The surface covered by this nanobody is a mostly helical patch on an anti-sigma factor antagonist from Fusobacteriia, where hydrophobic side chains lie among positively charged and small polar ones.

Target sequence: MKVSYSEDKKKKVTIVKIDGEVDVYTSISLKKELNKLLEDNKNRLLINLEKVSYMDSSGLGVLVAMLKKSRKEKGNLKITNLTESIRKIFELTRLNKFFEIFNTEAEGLKSFD

Starting nanobody: EVQLQASGGGLVQAGGSLRLSCAASGRTDDINLAAWFRQAPGKEREFVTAIDFVVDITSYTDSVKGRFTISRDNAKNTVYLEMNSLKPEDTAVYYCATTDEWSADRYSLESFYDYWGQGTQVTVSS

Computed backbone of the complex, before any changes:
Amino acid sequence: MKVSYSEDKKKKVTIVKIDGEVDVYTSISLKKELNKLLEDNKNRLLINLEKVSYMDSSGLGVLVAMLKKSRKEKGNLKITNLTESIRKIFELTRLNKFFEIFNTEAEGLKSFD
Amino acid sequence: EVQLQASGGGLVQAGGSLRLSCAASGRTDDINLAAWFRQAPGKEREFVTAIDFVVDITSYTDSVKGRFTISRDNAKNTVYLEMNSLKPEDTAVYYCATTDEWSADRYSLESFYDYWGQGTQVTVSS
């Protein structure tokens, strides 16, 4: 699993692109990476899942924790580019009602004020 | 960091009702799931019910479906278990538990929960 970053300085949004599978093992690394962003005051996060075809309960749990932590710091965490398989997982778990989800990074960025 | 106080147990006739309370204190805003477990004399502690605070779903073991209802009051940081149509086999110590972890499928596992109350005795006489 690889994580890459870019930043929209105007909106103060950090774009996080995840490439690979998010499971019980890789989710530990993902949690550490996202916590580091929050520790660095990057609390406006846009998570692009375009290259994620598998995510289990551990991966979903990391995203839940990071959204809650971001909101506590007066930020937010939003999601873009769900693959069909991941979109179905979000719907089955009802996490599609918990997260703000967008089709593209551009739409996601526009949602940040 | 979370402390749980379970209460509301007692002696009740079969067919009767009780309401258990689980009051949480400490860092309660991080709680994602709360559950009730029970342990009858000489038996393993077993899952009864859970409430998921993230997606607002409740889950029940089959033997209590339709008779028990889990709910919460966020203002009081309290989770409730309404028990109706009680049977002698419901006799047990009831424990509440919480976690700041989230999972769609591990809510019924004891090991998933980090914080536990001391338990409250429910005795159902025939």
């Amino acid at each position: 699993m690889k994580v890459s970053y870019s930043e929209d300085k105007k909106k103060k949004v950090t774009i996080v692109k995840i490439d690979g599978e998010v499971d019980v093992y890789t989710s530990i690394s993902l949690k550490k990476e996202l916590n580091k962003l929050l520790e660095d005051n990057k609390n406006r996060l846009l998570i692009n899942l375009e290259k994620v075809s598998y995510m289990d309960s551990s991966g979903l749990g990391v995203l839940v924790a990071m959204l809650k932590k971001s909101r506590k710091e007066k930020g937010n965490l939003k999601i873009t580019n769900l693959t069909e398989s991941i979109r179905k997982i979000f719907e089955l778990t009802r996490l599609n009602k918990f997260f703000e989800i967008f089709n593209t990074e551009a739409e996601g960025l526009k949602s940040f004020d | 960091e979370v402390q749980l106080q379970a209460s509301g147990g007692g002696l009740v006739q079969a067919g009767g009702s009780l309401r258990l309370s689980c009051a949480a204190s400490g860092r309660t805003d991080d709680i994602n799931l709360a559950a009730w477990f029970r342990q009858a004399p000489g038996k393993e502690r077993e899952f009864v019910t859970a409430i998921d605070f993230v997606v607002d779903i409740t889950s029940y073991t089959d033997s209590v479906k339709g008779r028990f209802t889990i709910s919460r009051d966020n203002a009081k940081n309290t989770v409730y278990l309404e028990m109706n149509s009680l049977k002698p086999e419901d006799t047990a110590v009831y424990y509440c538990a919480t976690t700041d972890e989230w999972s769609a499928d591990r809510y019924s596992l004891e090991s998933f929960y980090d914080y536990w109350g001391q338990g409250t005795q429910v005795t159902v006489s025939s």

Numbering runs sequentially along each chain, with no antibody scheme. At the start, the binder's CDR1 loop faces target K68 and K72, CDR2 covers target V64, R94, L95 and F98, and CDR3 reaches target S57, L60, V64, T93 and L95. All structures and effects on binding here are computed, not measured, and reflect how a predictive model judges the interface. Each trial mutates the best design so far and is compared with it.

Q: What happens with V54I/S111N, in CDR2 and CDR3?

A: Predicted binding is stronger, and both mutations are carried forward. Binder I54 rests against target V64 and F98 as valine did, and its extra carbon may fill that hydrophobic spot more fully. Binder position 111 makes no lasting contact as either serine or asparagine. Elsewhere, binder D29 trades its salt bridge with target K72 for a backbone hydrogen bond to target K68. Neither mutation is tested alone, so the credit cannot be assigned.

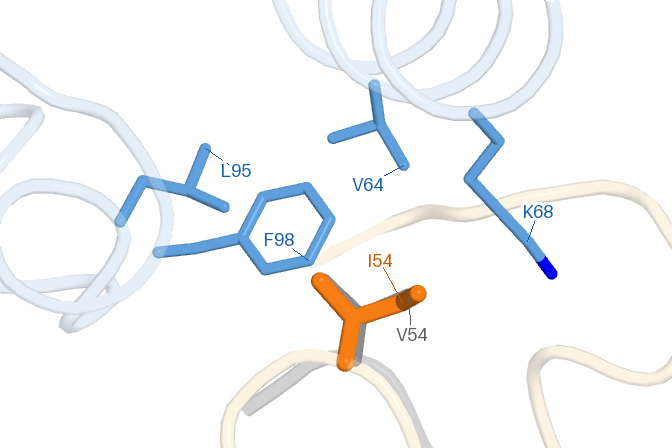
V54I is shown with the old side chain in gray, the new one in orange, and target V64, K68, L95 and F98 in blue. The close-ups each come from a single predicted structure, whose polar contacts are dashed; the text goes by what most predictions agree on, which may be fewer bonds.

Q: How does A104P, in CDR3, fare?

A: It ranks better and is kept. Alanine touched only target T93, while proline lies against target S57 as well. Binder W102 loses its contact with target T93, and binder S103 its hydrogen bond to target S57. The ring's added packing, and perhaps its stiffening of the loop, appear to outweigh those losses.

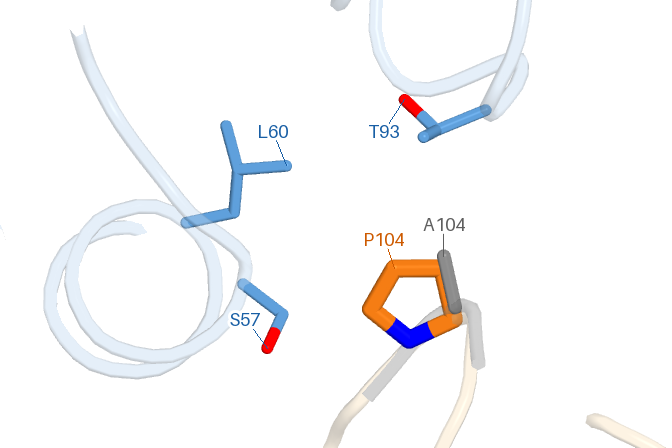
A104P is shown beside target S57, L60 and T93.

Q: What comes of I54F/E101D, in CDR2 and CDR3?

A: The pair is strongly disfavored by the calculation and is dropped. Binder F54 keeps target V64 and F98 and also reaches target L67, K68 and L95. Its neighbor V55 shifts from target L95 to F98, and binder W102 picks up target G61. Binder position 101 has no stable contact before or after. More contact need not mean a better fit: the ring may crowd the site, although E101D could also affect the shape of CDR3.

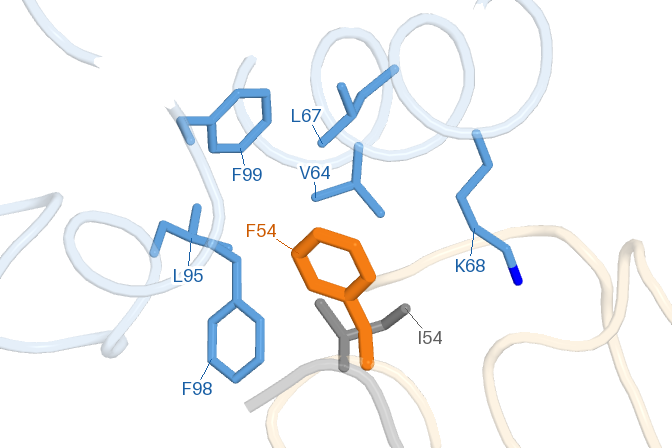
I54F is shown among target V64, L67, K68, L95, F98 and F99.

Q: How does the design respond to P104I?

A: It is less likely to bind, by the model, so proline stays. Isoleucine holds on to target T93 but leaves target S57, much like the earlier alanine. This suggests that proline's shape or backbone restraint matters more here than hydrophobic bulk.

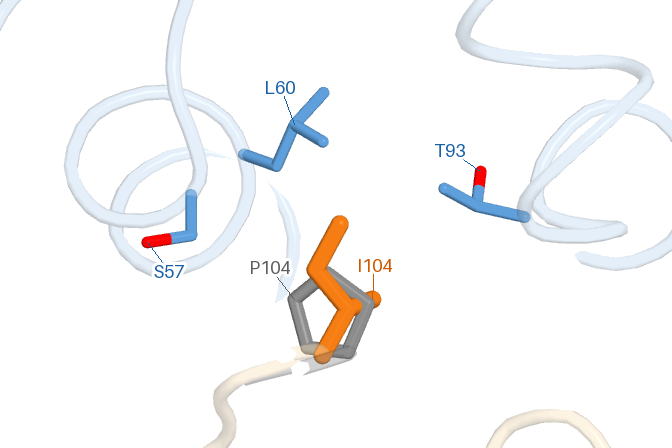
P104I is shown with target S57, L60 and T93.

Q: What is the effect of D56Y/S103G, in CDR2 and CDR3?

A: Predicted binding is much weaker, and neither is kept. Binder D56 only grazed target R94, and tyrosine finds no regular partner. Binder position 103 brushes target S57 as either residue. Next door, however, binder P104 comes away from target S57 and T93, while binder W102 regains target T93. A flexible glycine may loosen CDR3, but the tyrosine's share is unknown.

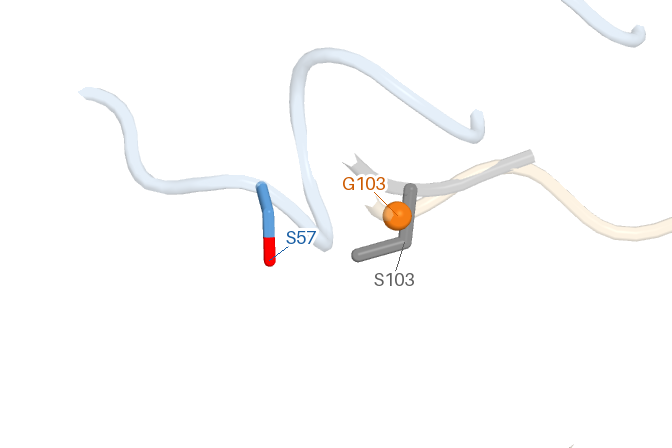
S103G is shown next to target S57.

Q: Where does I54W/D105N, in the same two loops, leave the design?

A: It ranks far worse and is set aside. Binder I54 sat against target V64 and F98, and binder D105 hydrogen-bonded to target S57. The model cannot place the variant reliably, so there are no new contacts to read. Tryptophan may be too large, and neutral asparagine may accept the hydrogen bond less well.

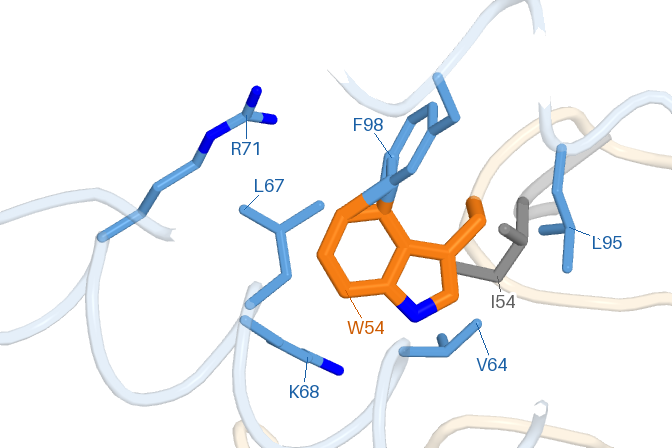
I54W is shown with target V64, L67, K68, R71, L95 and F98.

Q: What does W102T do in CDR3?

A: It gives a far poorer predicted binder, so tryptophan remains. The large ring lay across target L60, V64 and L95, and with threonine no dependable binding arrangement emerges. Because this mutation comes alone, it points to binder W102 as an anchor, probably covering a hydrophobic surface that a small polar side chain cannot span.

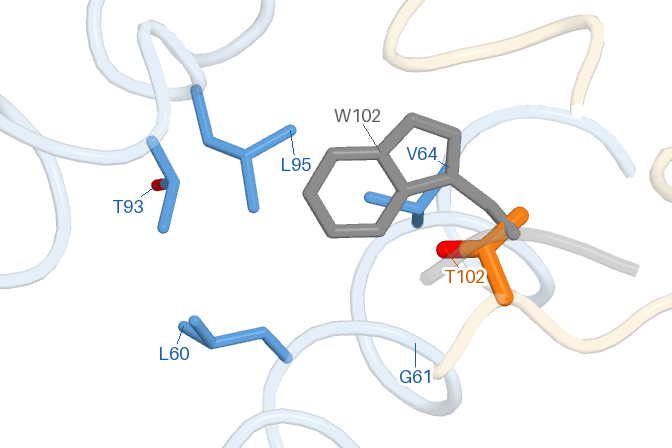
W102T is shown against target L60, G61, V64, T93 and L95.

Q: How do the adjacent CDR3 mutations P104R/D105I turn out?

A: The variant is much less likely to bind, by the model, and is discarded. Binder R104 still meets target T93 but lacks proline's contact with target S57. Binder I105 has no side-chain oxygen to replace aspartate's hydrogen bond to that serine, and it settles on nothing else. Releasing target S57 is a plausible cause, with both mutations involved.

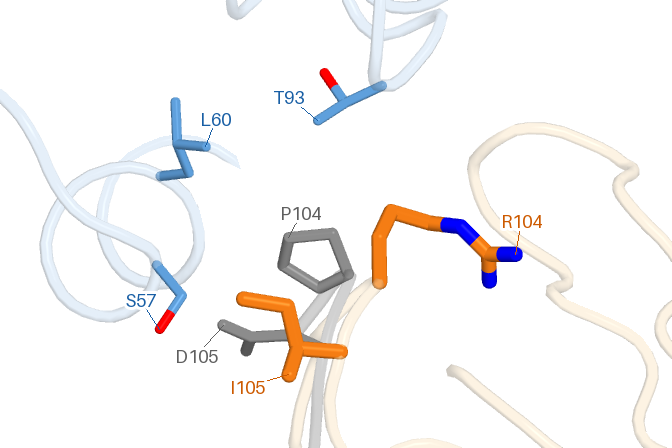
P104R/D105I is shown near target S57, L60 and T93.

Q: What follows from D30E/I54W, in CDR1 and CDR2?

A: The calculation strongly disfavors it, and the best design so far stands. Binder D30 formed a salt bridge with target K72, and binder I54 touched target V64 and F98, but the variant's placement is too uncertain for comparison. Glutamate preserves the charge, and both pairs containing I54W fare badly, so suspicion falls on tryptophan's bulk. Neither pair isolates it.

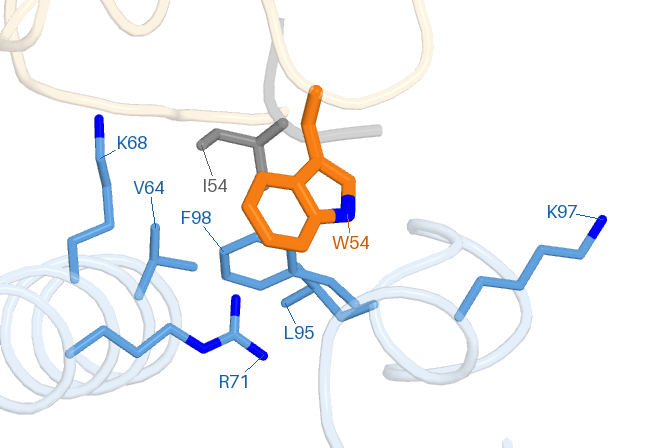
I54W is overlaid on the earlier design's pose, with target V64, K68, R71, L95, K97 and F98.

Q: And I54D on its own?

A: Predicted binding is far weaker, so isoleucine is retained. The model finds no convincing way to seat this variant. Aspartate would put a charge where isoleucine met target V64 and F98, and taking that charge out of water against hydrophobic side chains is probably costly.

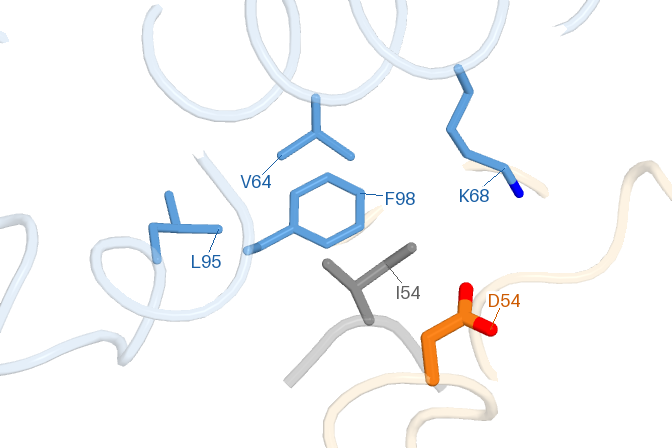
I54D is overlaid on the earlier design's pose, with target V64, K68, L95 and F98.

Q: What do the CDR1 mutations R27L/N32S bring?

A: The result is a better predicted binder, and both are carried forward. Binder S32 keeps asparagine's hydrogen bond to target K68, and binder D30 and D100 gain backbone hydrogen bonds to the same lysine. The shorter serine may let those backbones approach it. Binder position 27 has no persistent contact either way, although removing arginine could ease repulsion from a basic surface. Either mutation, or both, could be responsible.

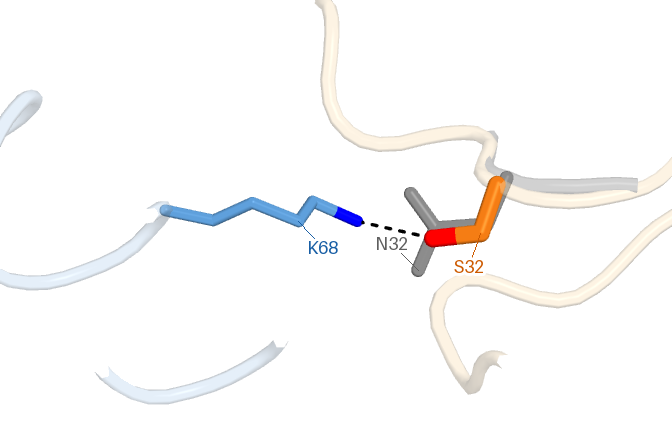
N32S is shown with target K68.

Q: How does S103W, in CDR3, compare?

A: It ranks far worse, and serine stays. Where serine only skimmed target S57, tryptophan hydrogen-bonds to it and presses against target S57 and S58. Meanwhile binder P104 loses target T93, and binder D105 loses its hydrogen bond to target S57. The large ring seems to make its own contacts by displacing more useful ones.

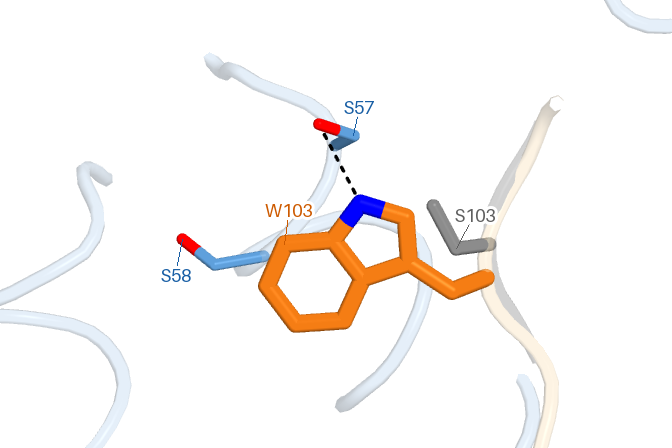
S103W is shown beside target S57 and S58.

Q: What is the verdict on D100L/R106F, both in CDR3?

A: The pair is heavily disfavored by the calculation and is not adopted. Binder L100 keeps the backbone hydrogen bond to target K68. Binder R106 lightly touched target S57 and S58, and phenylalanine brushes only the former. Farther away, binder D30 loses its salt bridge with target K72. That loss, or removing a negative charge near the lysine at target position 68, may contribute, but the local contacts hardly explain so large a drop.

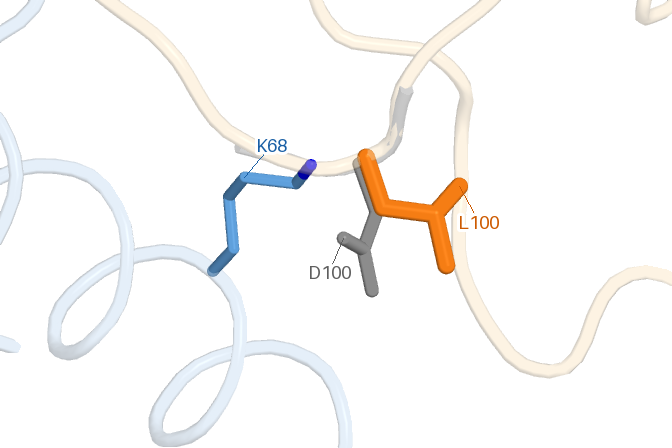
D100L is shown next to target K68.

Q: What happens with D30L/W102S, in CDR1 and CDR3?

A: By the model, binding is far less likely, and both are dropped. Binder D30 had a backbone hydrogen bond to target K68 and a salt bridge with target K72, while binder W102 covered target L60, V64 and L95. No trustworthy complex is predicted for the variant. Given W102T, losing the ring may be enough, so the cost of D30L remains unclear.

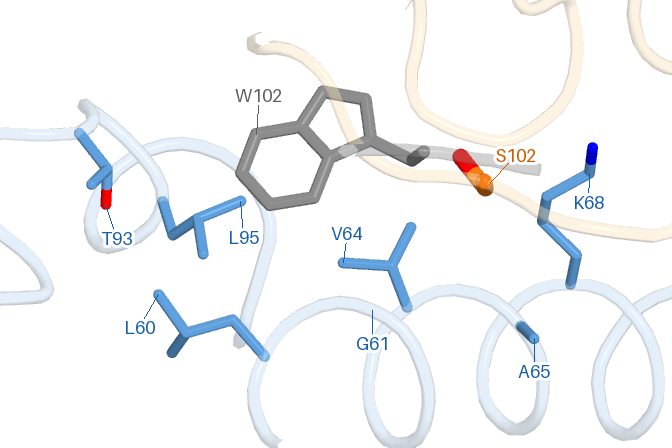
W102S is shown among target L60, G61, V64, A65, K68, T93 and L95.

Q: How does W102T fare now that R27L/N32S is in place?

A: Predicted binding is again much weaker, and tryptophan is kept. Without the ring over target L60, V64 and L95, the model once more cannot position the binder with confidence. The added hydrogen bonds to target K68 apparently cannot substitute for that packing.

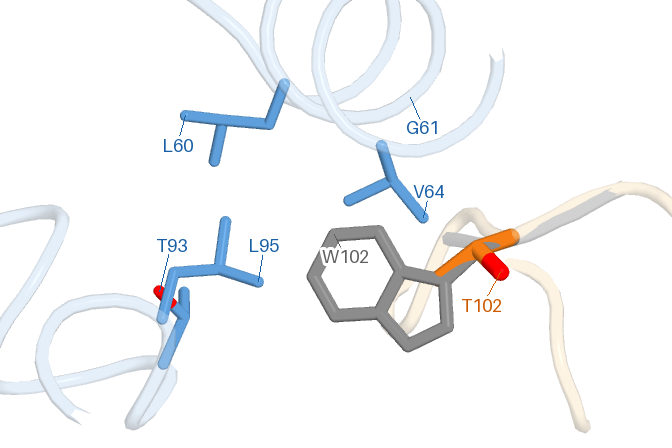
W102T is overlaid on the earlier design's pose, with target L60, G61, V64, T93 and L95.

Q: What does I57T do in CDR2?

A: It ranks about the same, and the best design so far keeps isoleucine. Binder T57 leans on target R94 just as isoleucine did. Both side chains branch near the backbone, which may be all this contact requires.

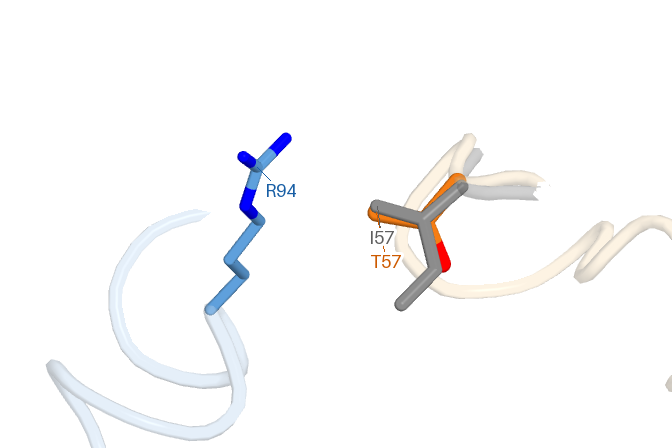
I57T is shown with target R94.

The best design overall carries R27L/N32S/V54I/A104P/S111N. It ranks far better than the starting nanobody, and its interface is predicted with confidence.

Final sequence: EVQLQASGGGLVQAGGSLRLSCAASGLTDDISLAAWFRQAPGKEREFVTAIDFIVDITSYTDSVKGRFTISRDNAKNTVYLEMNSLKPEDTAVYYCATTDEWSPDRYSLENFYDYWGQGTQVTVSS

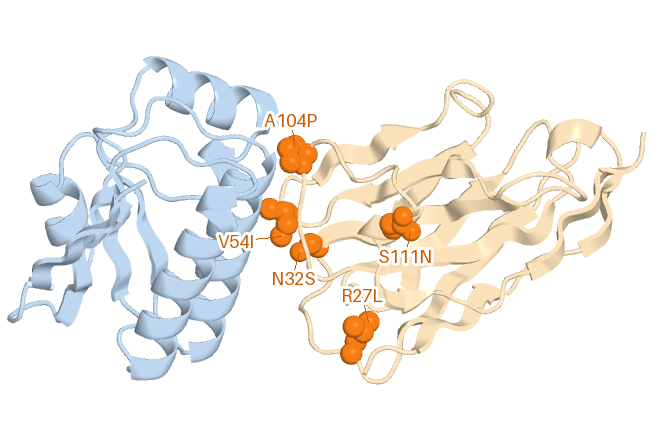
The whole final complex is shown with the target in pale blue, the binder in pale orange, and side chains that differ from the start as orange spheres.

Against this target, the predictions favor well-fitted hydrophobic side chains with polar contacts on either side. The clearest preference is for a large aromatic, binder W102, over target L60, V64 and L95. Binder position 54 suits a medium aliphatic residue such as isoleucine against target V64 and F98. Binder V55 covers target R94 and L95, and binder position 57 accepts isoleucine or threonine beside target R94.

Toward the target's lysines, the favored design has acidic binder D30 paired with target K72, while small polar binder S32 and the backbones of binder D30 and D100 hydrogen-bond to target K68. Toward target S57 and T93, it has a small serine at binder position 103, proline at 104 and a hydrogen-bonding aspartate at 105.

The predictions argue against a small polar residue at binder position 102, aspartate at 54, tryptophan at 103 and isoleucine at 104. Aromatics at binder position 54, glycine at 103 and replacements for D30, D100 or D105 also look unfavorable, though that evidence comes only from paired mutations. Extra bulk is disfavored where its new contacts come with neighbors being pushed off their partners, as S103W suggests.